Q: The target is a UPF0033 domain-containing protein from Nitrosomonadales: MTVDYDVLLDATLQDCPLPTIQTKDALDLMSSGQILKVITSKEGSVRNIRTFVANNHCELLSEFNANEGYIFMIKKL

The starting minibinder is: SQMALTRAAFFVLARGYKAGLSQSTTLKPMKRMAKEFGLKVLSMELIPMPKGDATFQQITFRDKKGRLIILGVEEKEIKKAAKQL

A: Every structure and binding outcome here is computed rather than measured.

Q: The first candidate is Q58→K, in the binder's second strand, where glutamine hydrogen-bonds to target Q22. How does it fare?

A: It ranks higher and becomes the working design. Lysine only grazes target Q22, and binder G72 loses a hydrogen bond to target Q14, so the contacts don't explain the gain.

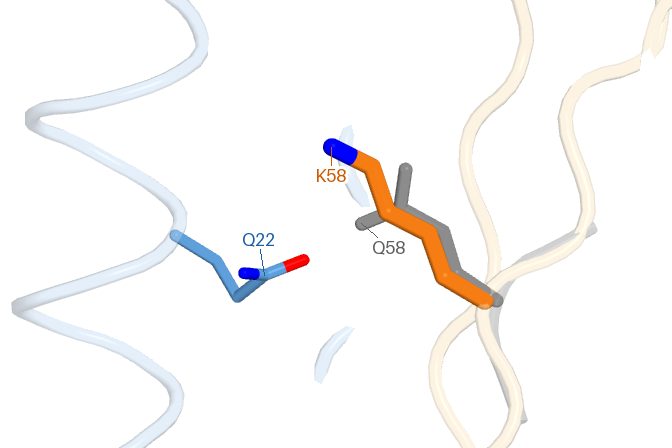
Q58→K beside target Q22, with the old side chain gray, the new one orange and target residues blue. Only one of the repeated predictions is pictured each time, with dashes for its possible hydrogen bonds; the text goes by what most predictions agree on, which may be fewer bonds.

Q: What about M49→V, K58→G, L68→K and L71→M? These strand residues touch target L18, Q22, V7 and D10, respectively.

A: The calculation disfavors them. K68 keeps its backbone bonds to target D6 and L8 but stops packing against V7, while G58 has no lasting contact. Binder G72 and E74 also lose hydrogen bonds. Looser packing may contribute, though no change is isolated.

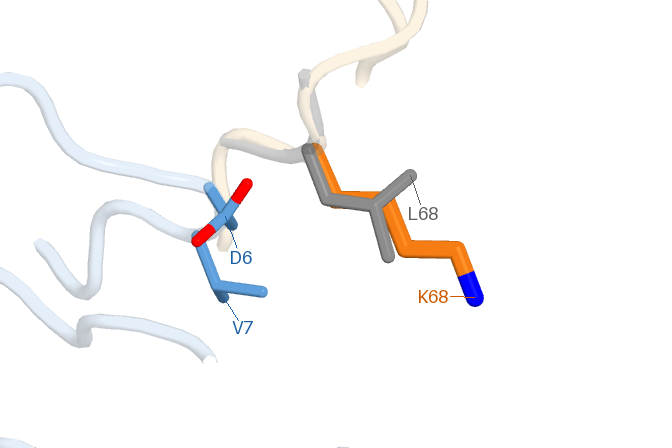
L68→K with target D6 and V7.

Q: Binder Q2, in the first helix, rests on target L8 and hydrogen-bonds to D10. What does Q2→E do?

A: The ranking is about level, so Q2 stays. Glutamate gives up that bond and forms a salt bridge with target K37, but sits near the negative target E68. These effects plausibly cancel.

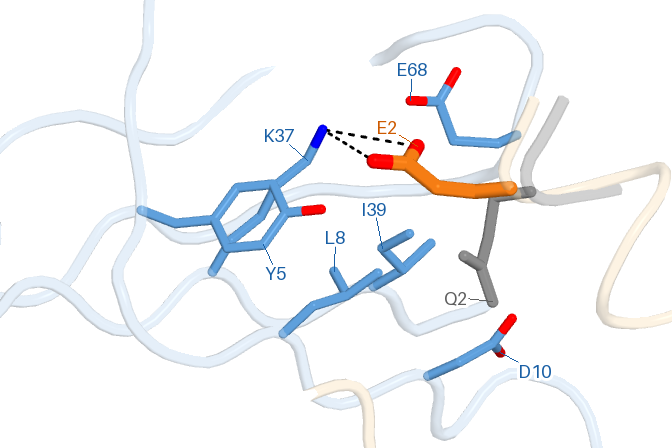
Q2→E among target L8, D10, K37, I39 and E68.

Q: And K58→R, I70→T and L71→M? K58 grazes target Q22, while in the third strand I70 covers target V7 and L9, and L71 meets target D10.

A: Predicted binding is far weaker. R58 gains a salt bridge to target D25, but T70 loses target V7, M71 makes only glancing contacts, and binder G72 loses its backbone bond to target D10. Small, polar threonine probably suits this hydrophobic patch poorly.

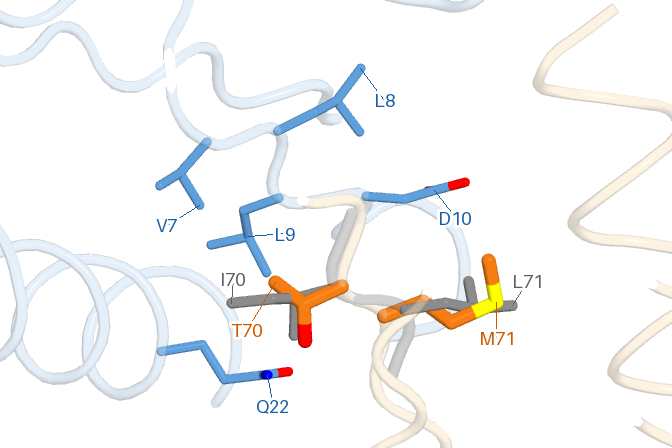
I70→T and L71→M with target V7, L8, L9, D10 and Q22.

Q: K76, in the binder's third helix, forms a salt bridge with target D15. What happens with K76→Y?

A: The modelled interaction is essentially unchanged, and lysine stays. Tyrosine hydrogen-bonds to the same aspartate, which may compensate for the lost charge pair.

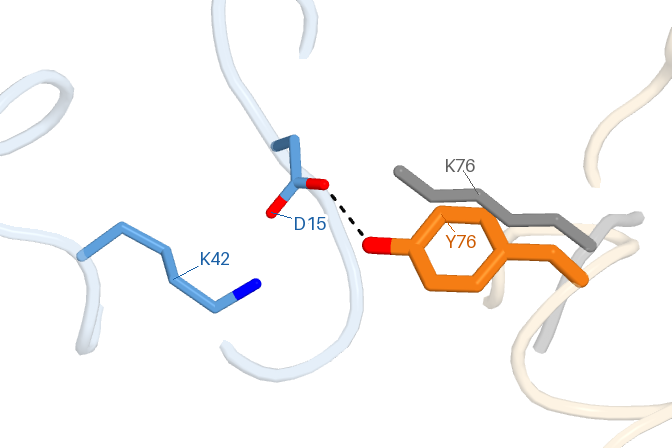
K76→Y with target D15 and K42.

Q: How about M3→R, M30→I, D53→K and E74→G? M3 touches target N67 and E68, E74 touches target Q14, D15 and L18, and the others lack steady contacts.

A: This ranks about the same and isn't kept. R3 retains methionine's partners. G74 loses glutamate's contacts but bonds to the backbone of target L13; relief from repulsion with target D15 may also offset the loss, although binder E77 now approaches that charge.

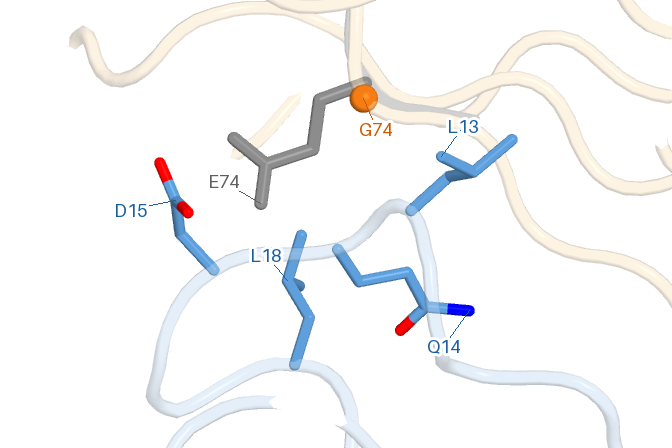
E74→G with target L13, Q14, D15 and L18.

Q: What if M3→R comes with T6→N and I69→V? Near M3's contact with target N67 and E68, T6 hydrogen-bonds to target D10 and touches L13, while I69 lies against target L8.

A: The candidate ranks lower. Those partners all remain, and N6 and R3 add hydrogen bonds to target T12 and N67, respectively. The contacts offer no clear reason for the drop.

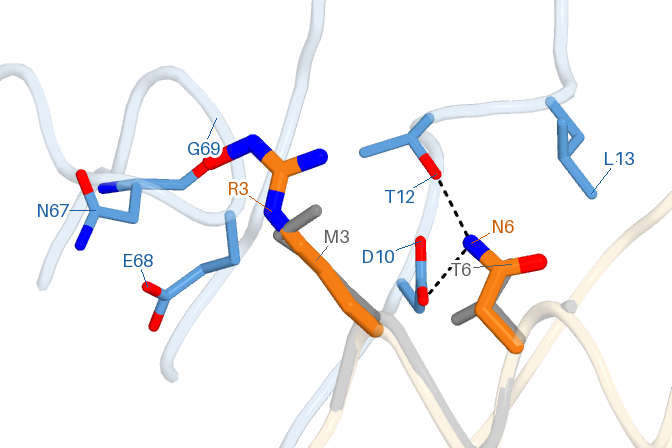
T6→N and M3→R with target D10, T12, L13, N67 and E68.

Q: Consider F56→L, L68→H and E74→Q. F56 lies against target L18 and Q22, L68 against target V7, and E74 beside target D15. What follows?

A: It is predicted to bind more tightly, and all three changes carry forward. L56 meets target Q14 and Q22, and H68 preserves leucine's contacts. Q74 adds a backbone bond to target L13 and sits against D15 without a like charge. Either feature could help, but the changes aren't separated.

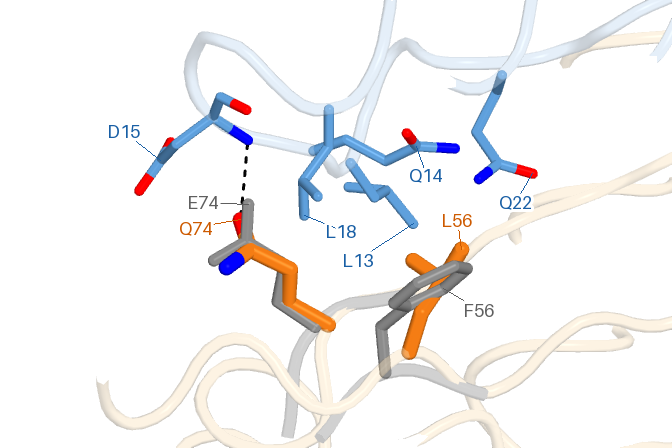
E74→Q and F56→L with target L13, Q14, D15, L18 and Q22.

Q: What does I70→V do alone, given isoleucine's packing against target V7 and L9?

A: It makes little difference to the ranking, and I70 stays. Valine loses target V7 but keeps L9 and the backbone bonds, suggesting that a smaller hydrophobic side chain is enough.

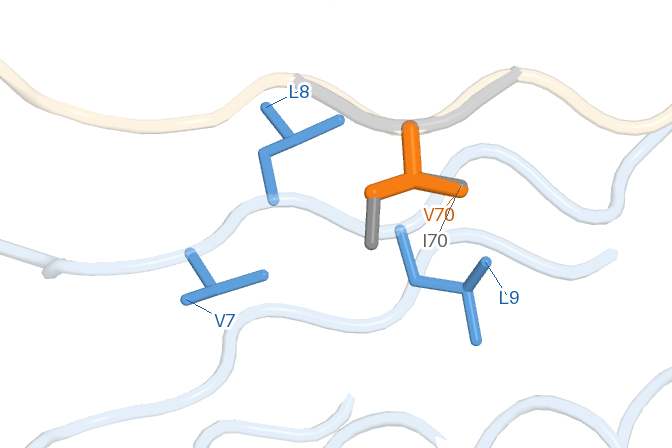
I70→V with target V7, L8 and L9.

Q: And F11→L, G52→Y, L56→F and Q74→E? F11 and loop residue G52 have no steady partners; L56 touches target Q14 and Q22, and Q74 lies along the target loop around D15.

A: The calculation favors this set, which becomes the working design. Y52 reaches target P17 and I21, and binder M49 also gains target I21. L11 makes no lasting contact, F56 touches target Q22, and E74 keeps the backbone bond to target L13 while restoring the like charge near D15. The added hydrophobic packing is a likely, though unisolated, explanation.

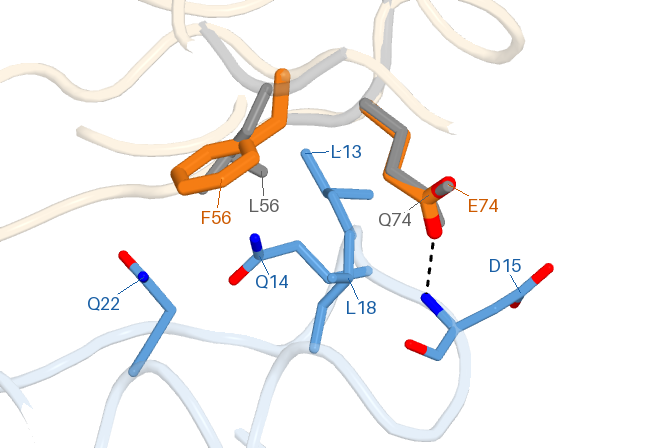
Q74→E and L56→F with target L13, Q14, D15, L18 and Q22.

Q: What of F56→R, L71→S and E74→P? F56 meets target Q22, L71 meets target D10, and E74 bonds to the backbone of target L13 and D15.

A: The modelled interaction gets much weaker. R56 pairs with target D25, but S71 scarcely reaches target D10, P74 loses glutamate's hydrogen bonds, and binder K76 loses its salt bridge. Proline has no backbone NH to donate, which may be part of the cost.

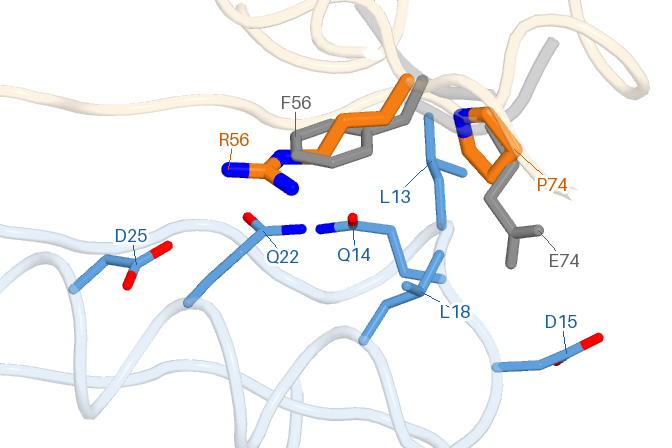
E74→P and F56→R with target L13, Q14, D15, L18, Q22 and D25.

Q: How do I70→Y, V73→L and K76→R fare? I70 covers target V7 and L9, V73 touches target L13, and K76 pairs with target D15.

A: They rank far lower. Y70 additionally reaches target A26 and L73 keeps its partner, but R76 has none. Binder F10 and E74 lose target L13, and binder H68 loses target V7. The bulkier residues may unseat the strand.

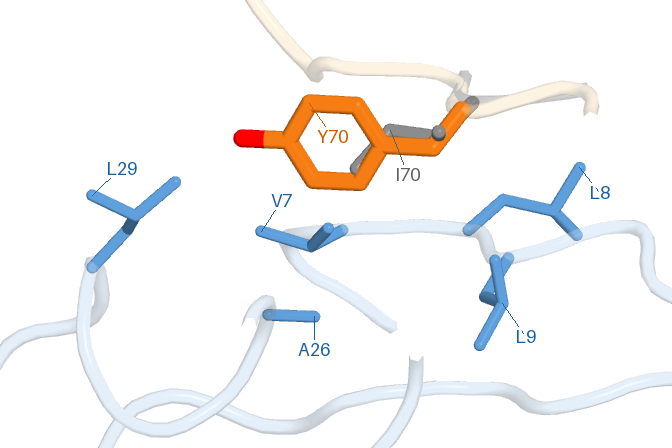
I70→Y with target V7, L8, L9, A26 and L29.

Q: And M3→R, Y52→F and L71→M? M3 touches target N67 and E68, Y52 target P17 and I21, and L71 target D10.

A: Together they are predicted to weaken binding. The packing partners persist and R3 adds a hydrogen bond to target N67, so the contacts leave this result unexplained.

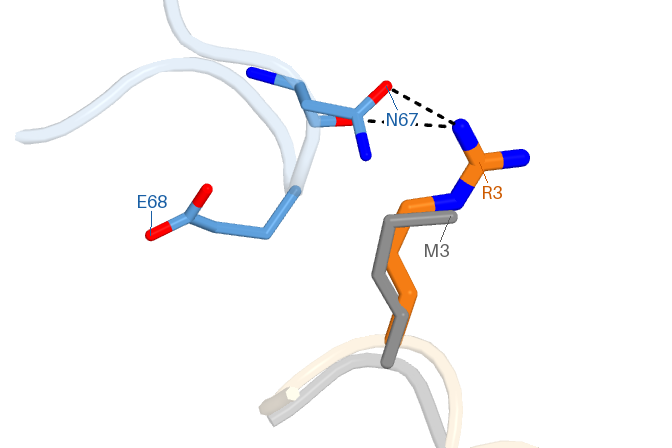
M3→R with target N67 and E68.

Q: What about K28→R, T55→S, H68→L and E75→K? Only H68 has steady contacts, with target D6, V7 and L8.

A: Predicted binding stays about even, and the working design stands. Leucine makes the same contacts and the others gain none. Position 68 seems to accept either side chain while its backbone stays paired.

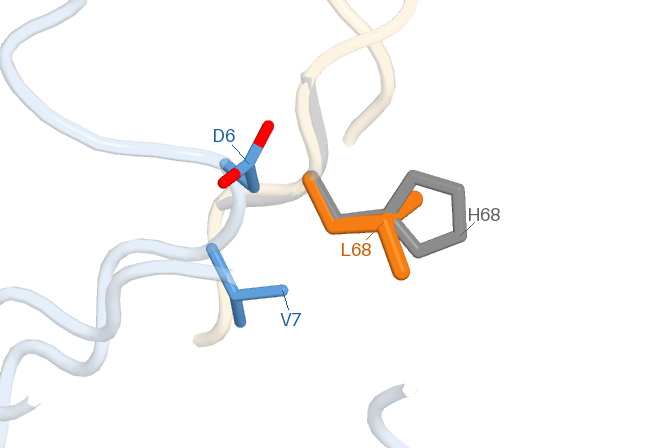
H68→L with target D6 and V7.

Q: What happens with I69→L, L71→G and G72→R? I69 rests on target L8, L71 touches target D10, and G72 bonds to that aspartate's backbone.

A: The calculation strongly disfavors them. The binder can't be placed reliably, so its new contacts are unknown. Glycine at 71 might loosen the strand and arginine at 72 might crowd it, but that is conjecture.

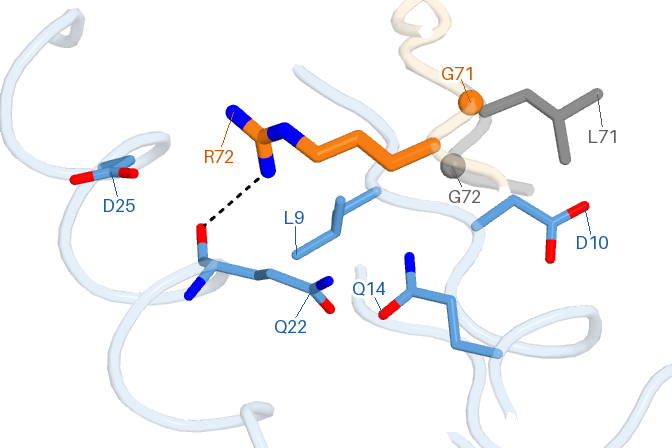
G72→R and L71→G with target L9, D10, Q14, Q22 and D25.

Q: And H68→M, I70→N and E74→I? H68 and I70 pair with the target strand around V7, while E74 contacts target L13, Q14, D15 and L18.

A: This candidate is predicted to bind far more weakly. M68 keeps histidine's contacts, N70 loses target V7, and I74 retains only target L18. Since valine at 70 also loses that contact without penalty, asparagine's polarity is a likelier cause, perhaps alongside the losses at 74.

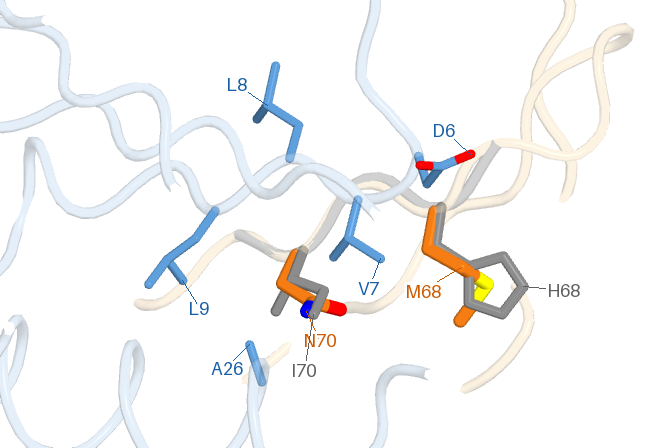
I70→N and H68→M with target D6, V7, L8, L9 and A26.

Q: Which design ranks highest overall?

A: The one carrying F11→L, G52→Y, Q58→K and L68→H, with F56 and E74 back as they start. It ranks far above the starting design, with a confidently predicted interface: SQMALTRAAFLVLARGYKAGLSQSTTLKPMKRMAKEFGLKVLSMELIPMPKYDATFQKITFRDKKGRHIILGVEEKEIKKAAKQL

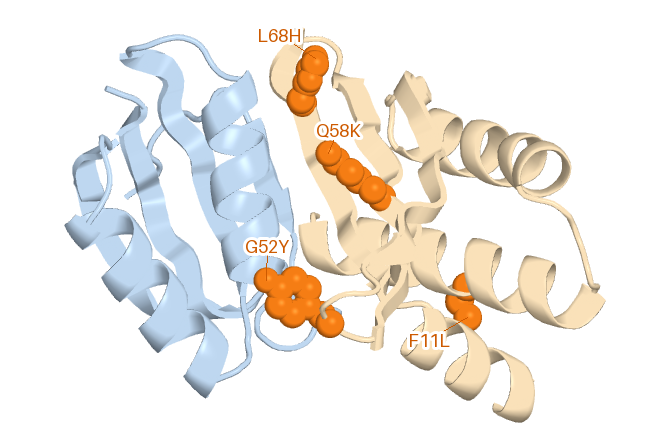
The final complex, with the target pale blue, the binder pale orange and side chains that differ from the start as orange spheres.

Q: What does this target want from a binder?

A: The predictions favor a binder strand whose positions 68, 70, 72 and 74 pair with the backbone of target D6, L8, D10 and L13. Position 70 suits isoleucine or valine, and 68 accepts histidine or leucine. Every candidate replacing L71 ranks lower, though always with other changes.

Around that strand, the favored design puts large, mostly hydrophobic side chains at 49, 52 and 56 against target P17, L18, I21 and Q22. Polar residues at 2 and 6 bond to target D10, hydrophobic ones at 10 and 73 cover target L13, and lysine at 76 engages target D15, as tyrosine also can.

Judging from combined changes, the predictions disfavor polar or bulky residues at 70, proline at 74 and possibly a large residue at 72. Extra salt bridges or hydrogen bonds alone don't ensure tighter predicted binding.